The target is a PRD domain-containing protein from Propionibacteriales, possibly a single domain of it.

Target sequence: MSASRFVTHLRYVFARIDRRVQIDDTPHALVHSISETYPDEMATAQRIAYLVQVGLRASITGDETAFVALHVARLVKDVRGLERQPGHGGRAEGRT

Starting minibinder sequence: MSFEERFEKAYRWVKTLSEIMSLLHKALIELTGASPETVKNKLEPAPRKNVEKLIVENLGLKEGSEEAKKVMEFLEKKGIIPPFN

Here is the predicted structure of the unmutated complex.
């Protein structure tokens, strides 16, 4: 379940911050590609990163933030998929 | 690190996680246009097990122990986490 994976990912981010072993060796092209592909999700991840920095009293790397953005993007896709799937055979023609 | 220091850290981490989930709930509604109920149902089952794991790992407690349960109850009373079903 993607929400469980998101929360599990955050636990590991907290642990890496606490142990000072954050991800910081991601190719710049990959981080840039995430920002280009998922700009809204990246903006959300940056807001999340701010909360992490305040709450953990530590900085978070841009790499860690980019991977959070990928998890947000997965959740967006999952929620959008729920909008399509719950209406099985779901043409909009059911309005009448 | 003393028990009090570990407890303060665990408290801060759980509070931070709760704040992130609230932000994420709002963000997913904005990004998807889905109903608040749809987003809530997607997110709601996730946090309890992970909150317990944060607590036991930071405090050196056993998962499912009476001590872990008391800490979970305390956090619920403080409004840091919602009551779990």
């Amino acid at each position: 379940m993607s929400a469980s994976r998101f929360v599990t990912h955050l636990r590991y981010v907290f642990a890496r911050i606490d142990r000072r072993v954050q991800i910081d060796d991601t190719p710049h092209a990959l981080v840039h590609s995430i920002s280009e592909t998922y700009p809204d999700e990246m903006a959300t991840a940056q807001r999340i990163a701010y909360l992490v920095q305040v709450g953990l009293r530590a900085s978070i790397t841009g790499d860690e933030t980019a991977f959070v953005a990928l998890h947000v993007a997965r959740l967006v896709k999952d929620v959008r998929g729920l909008e399509r799937q719950p209406g099985h055979g779901g043409r909009a023609e059911g309005r009448t | 690190m003393s028990f009090e220091e570990r407890f303060e850290k665990a408290y801060r981490w759980v509070k931070t996680l709760s704040e992130i989930m609230s932000l994420l709930h709002k963000a997913l509604i904005e990004l998807t246009g889905a109903s608040p109920e749809t987003v809530k149902n997607k997110l709601e089952p996730a946090p309890r097990k992970n909150v317990e794991k944060l607590i036991v790992e930071n405090l050196g407690l056993k998962e499912g122990s009476e001590e872990a349960k008391k800490v979970m109850e305390f956090l619920e009373k403080k409004g840091i986490i919602p009551p779990f079903n």

Every structure and binding outcome here is a computed prediction, not a measurement.

## Mutant 1

The starting design is our parent sequence. We put phenylalanine in place of its Lys42, a second-helix residue that lies against the target's Val79 and forms a salt bridge with Asp78, and leucine in place of Met72, in the third helix, away from the interface. Would these be considered affinity-maturing changes?

Result: No, predicted affinity stays flat, and we keep the parent sequence. Phe42 loses the salt bridge but adds packing against the target's Ala3, Leu75 and Leu82, plausibly an even trade. Leu72 makes no lasting contact.

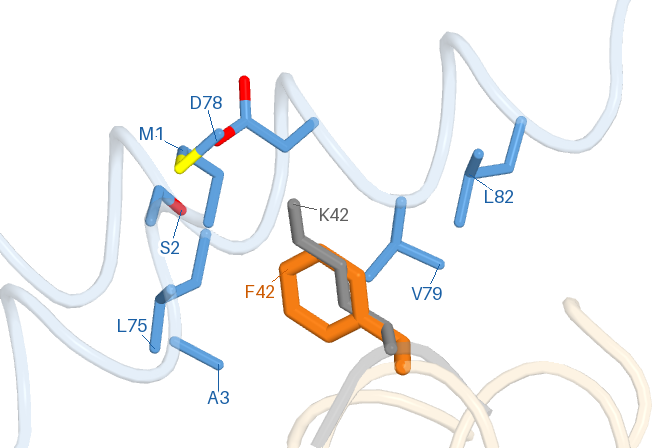
Phenylalanine (orange) in place of Lys42 (gray), with target residues including Leu75, Asp78 and Val79 in blue. The close-ups each come from a single predicted structure, whose polar contacts are dashed; only those that persist from model to model count as bonds in the text.

## Mutant 2

In the binder's second helix, Thr38 rests on the target's Leu82, and Lys53 on its Arg11. Does glutamine in place of Thr38, with tryptophan in place of Lys53, raise predicted binding?

Result: It doesn't; it lowers it. Trp53 still meets Arg11, but Gln38 only grazes Leu82 and Glu83. The binder's Ala46 leaves target Ala3, and its Asn50 loses a hydrogen bond to Thr8, suggesting a less snugly seated helix.

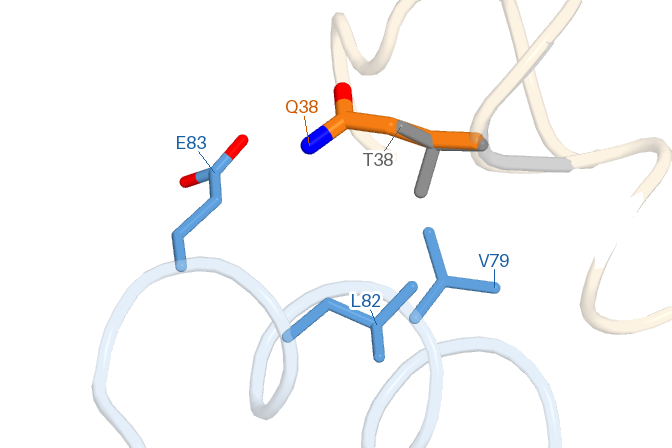
Glutamine in place of Thr38, near the target's Val79, Leu82 and Glu83.

## Mutant 3

Ile20, in the binder's first helix, fills a hydrophobic pocket formed by the target's Phe6, Leu10, Phe14, Ile48 and Leu51. Second-helix Ala46 touches target Ala3. With valine in place of Ile20 and glycine in place of Ala46, how well is the binder expected to bind?

Result: Probably about as well as before, so the parent sequence stays. Val20 keeps the pocket contacts except Phe14, and Gly46 only skims the target. The binder's Thr16 and Leu17 pick up target Val52 and Leu10, respectively, which may compensate.

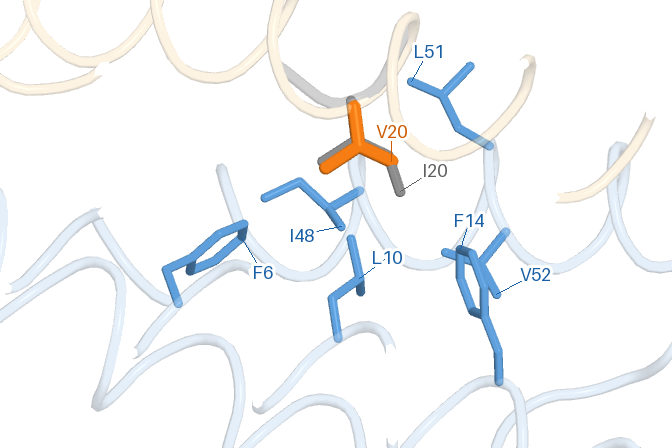
Valine in place of Ile20, among the target's Phe6, Leu10, Phe14, Ile48 and Leu51.

## Mutant 4

Toward opposite ends of the binder's first helix, Trp13 covers the target's Phe14, Asp18 and Leu56, while Leu31 touches Asp40 and Val76 and hydrogen-bonds through its backbone to Arg80. Would valine in place of Trp13 and asparagine in place of Leu31 mature affinity?

Result: No, they erode predicted affinity. Asn31 keeps only the backbone bond. Val13 no longer reaches Asp18, and the binder's Thr16 and Ile20 slip off Phe14. Thinner packing at both ends is the likely cost.

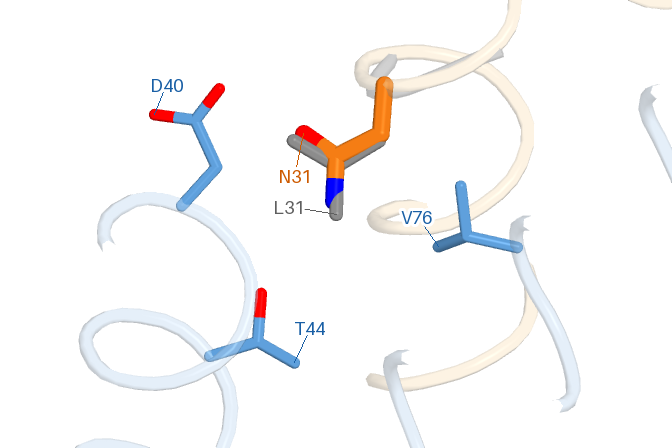
Asparagine in place of Leu31, near the target's Asp40, Thr44 and Val76.

## Mutant 5

Now take arginine in place of Ile20, the binder's pocket residue, and arginine in place of Lys42, its partner for the target's Asp78. Does this pair raise predicted binding?

Result: It doesn't; it lowers it sharply. No reliable bound arrangement emerges, so new contacts cannot be read. Arg42 conserves the charge, making Arg20 the likelier culprit: burying a charge among hydrophobic side chains is costly.

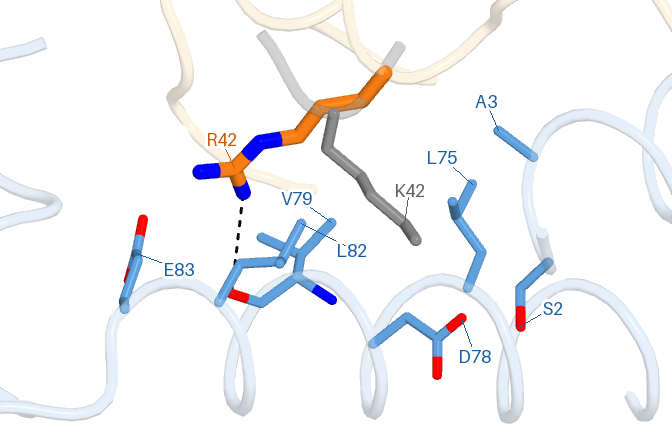
Arginine in place of Lys42, with the target's Asp78, Val79 and Leu82.

## Mutant 6

The binder's Leu31 lies against target Asp40 and Val76. Its Asn50, in the second helix, touches target Val7 and hydrogen-bonds to Thr8 and Arg11. With lysine in place of Leu31 and glutamate in place of Asn50, what binding should we expect?

Result: Probably much the same, and neither change is carried forward. Unlike asparagine, Lys31 preserves the packing, probably through its long carbon stem, and it hydrogen-bonds to the target's Thr44 and Asp40 backbone. Glu50 forms a salt bridge with Arg11. These new bonds bring no net gain, perhaps because charged groups must shed water to make them.

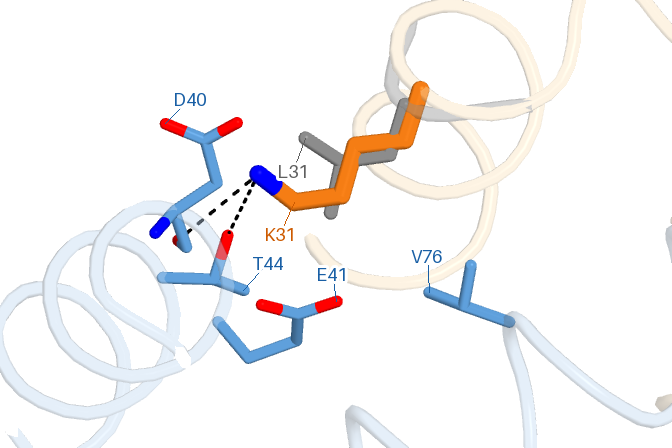
Lysine in place of Leu31, beside the target's Asp40, Thr44 and Val76.

## Mutant 7

Lys9, in the binder's first helix, forms a salt bridge with target Asp18, while second-helix Val39 just brushes target Val79. Would leucine in place of Lys9 and proline in place of Val39 count as affinity-maturing?

Result: No, predicted affinity falls steeply. Leu9 cannot pair with Asp18, and Pro39 has no lasting contact. The binder's Lys42 also loses target Asp78, and its Ala34 loses Glu83. Proline lacks the backbone hydrogen that helices use, so distortion may compound the lost charge pairing.

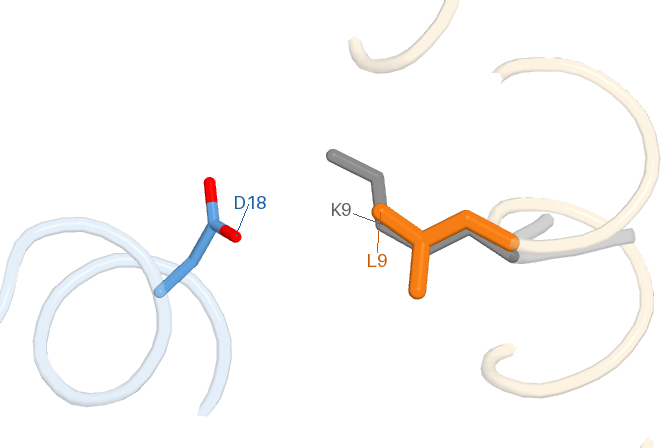
Leucine in place of Lys9, near the target's Asp18.

## Mutant 8

Recall that the binder's Trp13 spans target Phe14, Asp18 and Leu56, and its Lys42 pairs with Asp78. Does leucine in place of Trp13, with glutamine in place of Lys42, raise binding?

Result: It doesn't; predicted binding is flat, and the parent sequence stands. Leu13 retains Phe14 and Leu56, while Gln42 settles against the target's Val79 and Leu82. As in mutant 1, the Asp78 salt bridge looks dispensable when other packing replaces it.

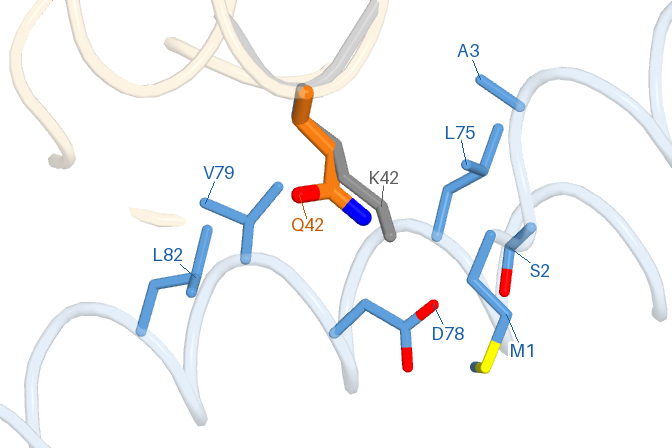
Glutamine in place of Lys42, with the target's Asp78, Val79 and Leu82.

## Mutant 9

The binder's Leu17, in the first helix, contacts target Val7, and its Ala34, in the following loop, contacts Glu83. With asparagine in place of Leu17 and serine in place of Ala34, how does predicted binding compare?

Result: It is probably weaker. Ser34 keeps its contact, but Asn17 only grazes the target's Val7, Leu10 and Phe14, and the binder's Asn50 loses its bond to Thr8. A polar amide seems a poor match for this greasy surface.

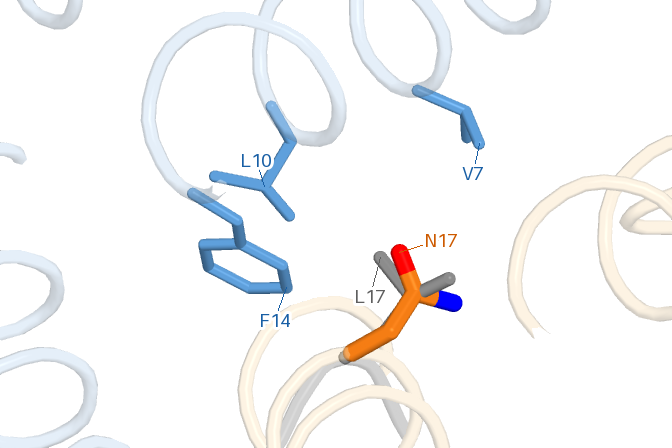
Asparagine in place of Leu17, facing the target's Val7, Leu10 and Phe14.

## Mutant 10

Consider asparagine in place of Ile20, in the target's hydrophobic pocket, and proline in place of Lys53, which lies along target Arg11. Would these changes to the binder mature its affinity?

Result: No, they erode predicted affinity severely. The binder shifts on the target, Asn20 holds only Leu10 and Ile48, and Pro53 loses Arg11. A polar group in the pocket and a proline within the second helix could each be responsible.

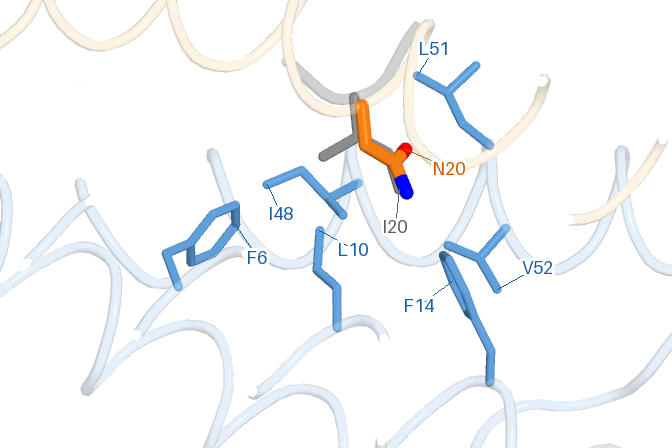
Asparagine in place of Ile20, among the target's Phe6, Leu10, Phe14, Ile48 and Leu51.

## Mutant 11

Next comes tyrosine in place of Ile20, in that same pocket, with glutamine in place of Asn50, the binder's hydrogen-bond partner for target Thr8 and Arg11. Does predicted binding rise?

Result: It doesn't; it drops a long way. Gln50 preserves both bonds, which points suspicion at Tyr20. The tyrosine misses target Leu51, and the binder's Met21 comes off Phe6. The pocket may be too tight for a ring tipped with a hydroxyl.

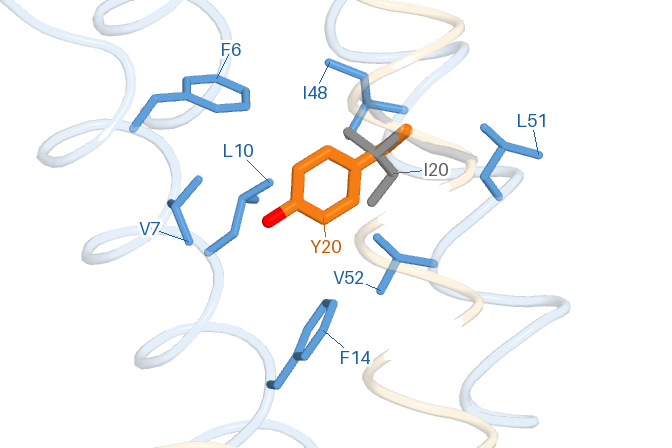
Tyrosine in place of Ile20, with the target's Phe6, Leu10, Phe14, Ile48 and Leu51.

## Mutant 12

In the binder's first helix, Ala10 has no lasting target contact and Glu19 just brushes target Leu51. With leucine in place of Ala10 and aspartate in place of Glu19, how well is it expected to bind?

Result: Probably better than before, and this mutant becomes the parent sequence. The contacts do not explain it: Leu10 stays off the target, and Asp19 still only brushes Leu51. Leucine might improve packing within the binder, but that is conjecture.

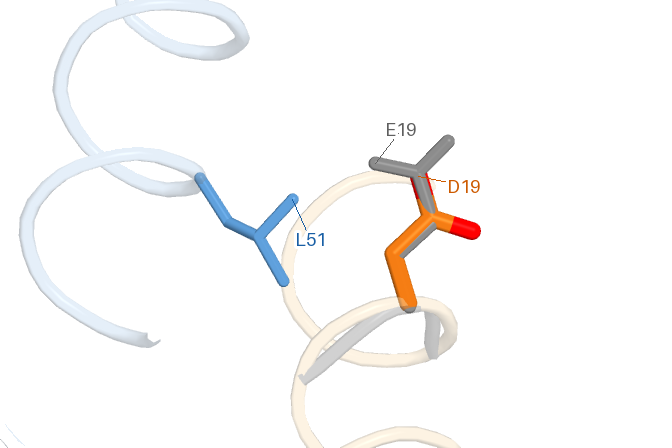
Aspartate in place of Glu19, near the target's Leu51.

## Mutant 13

Late in the binder's first helix, Leu28 lies on target Leu75 and Val76, and Thr32 on Val76, Val79 and Arg80. Would asparagine in place of Leu28 and arginine in place of Thr32 be affinity-maturing?

Result: No, predicted affinity is far lower. Asn28 scarcely reaches Val76, Arg32 makes no lasting contact, and the binder's Leu31 loses its backbone bond to Arg80. This largely nonpolar patch probably suits neither an amide nor a long cation, which Arg80 could also repel.

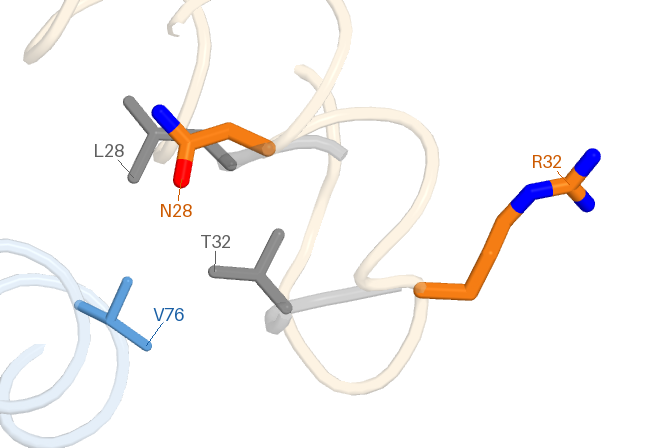
Asparagine in place of Leu28 and arginine in place of Thr32, near target Val76, with the old binder overlaid on the new pose.

## Mutant 14

The binder's Asp19 grazes target Leu51, and its Pro47, within the second helix, grazes Val7. Does glutamate in place of Asp19, restoring the original residue, raise predicted binding when combined with lysine in place of Pro47?

Result: It does, and this is our new parent sequence. Glu19 remains marginal, and Lys47 has no lasting target contact. The binder's Leu17 gains target Phe14, although its Ile20 and Met21 lose Phe6. The contacts offer no clear explanation; removing a proline may steady the helix.

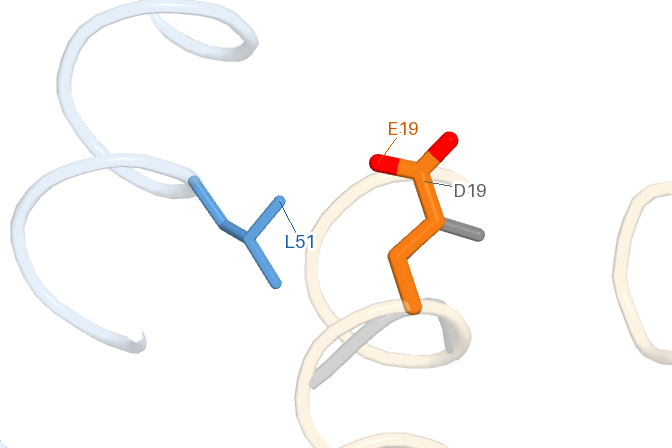
Glutamate in place of Asp19, near the target's Leu51.

## Mutant 15

The binder's Trp13 covers target Phe14, Asp18 and Leu56, and Thr16, a helical turn along, touches Phe14, Gly55 and Leu56. With tyrosine in place of Trp13 and valine in place of Thr16, what is the expected binding?

Result: Probably about the same, so we keep the parent sequence. Tyr13 gives up Asp18, Val16 exchanges Leu56 for Val52, and the binder's Ile20 regains target Phe6. Both new residues still cover Phe14, which may be what matters here.

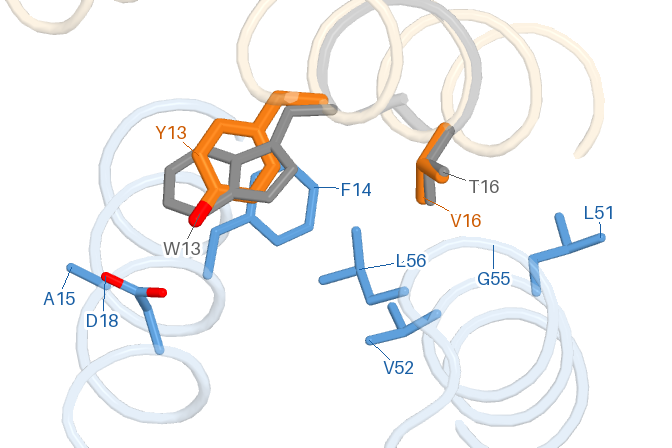
Tyrosine in place of Trp13 and valine in place of Thr16, with the target's Phe14, Val52, Gly55 and Leu56.

## Mutant 16

The binder's first-helix Met21 rests on target Val7, while its loop residue Gly33 has no lasting contact. Would glutamate in place of Met21 and methionine in place of Gly33 mature affinity?

Result: No, they greatly erode predicted affinity. Neither new residue holds the target, and the binder's Thr16 loses target Gly55. A charge beside a nonpolar surface may be the cost, or the loop may need glycine's flexibility.

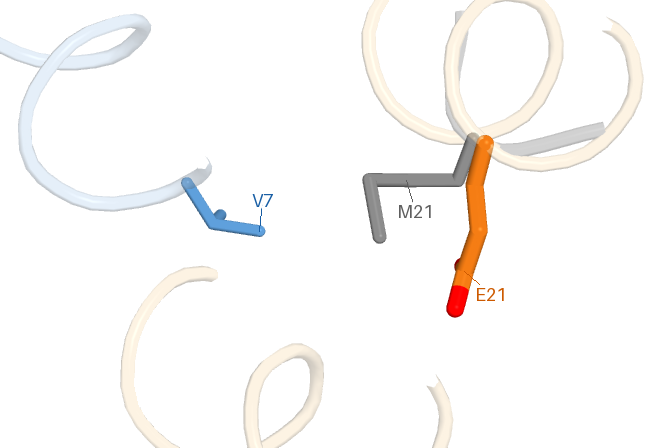
Glutamate in place of Met21, near the target's Val7.

## Mutant 17

In the parent sequence, Thr16 touches target Phe14, Gly55 and Leu56, and Leu17 touches Val7, Leu10 and Phe14. Does valine in place of Thr16, with phenylalanine in place of Leu17, raise predicted binding?

Result: It doesn't; it lowers it. Val16 loses Leu56 and Phe17 loses Phe14, though the binder's Ile20 and Met21 regain target Phe6. Since Val16 is tolerated in mutant 15, the bulky ring at position 17 is the likelier cause.

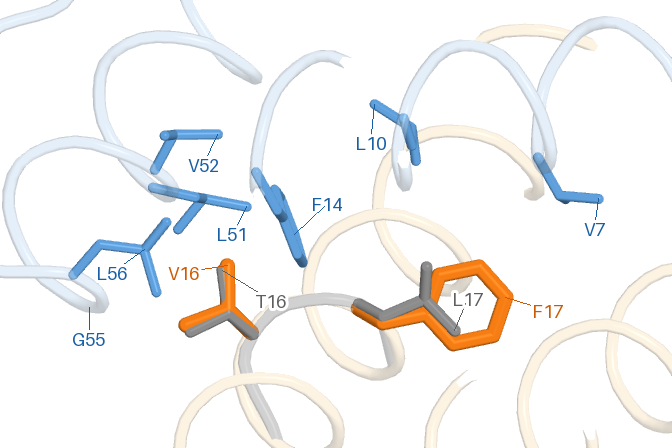
Valine in place of Thr16 and phenylalanine in place of Leu17, with the target's Val7, Leu10, Phe14 and Leu56.

## What the target wants

The best design is mutant 14, predicted to bind far better than the start, with a confidently modelled interface. It differs only by leucine in place of Ala10 and lysine in place of Pro47, neither of which steadily touches the target or is tested alone.

Final sequence: MSFEERFEKLYRWVKTLSEIMSLLHKALIELTGASPETVKNKLEPAKRKNVEKLIVENLGLKEGSEEAKKVMEFLEKKGIIPPFN

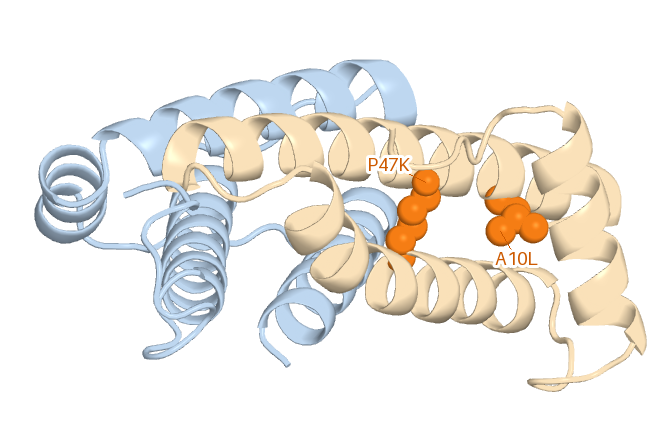
The final complex, with the target pale blue, the binder pale orange and side chains that differ from the start as orange spheres.

The predictions favor a first helix with a fitted hydrophobic face. Binder position 20 wants isoleucine or valine for the pocket around target Leu10, Ile48 and Leu51. Leucine suits position 17 and methionine position 21, over target Val7, while Leu28 and Thr32 cover the patch around target Val76. Position 13 accepts tryptophan, tyrosine or leucine against target Phe14, and position 31 needs the reach of leucine or lysine.

Around this core, the predictions favor keeping the binder's Lys9 opposite target Asp18, and polar partners such as Asn50 and Glu57 opposite Arg11. Position 42 is more forgiving. As far as paired changes can tell us, they disfavor charges, amides or large rings at positions 17 and 20, charges or amides at 21, 28 and 32, and proline within the second helix.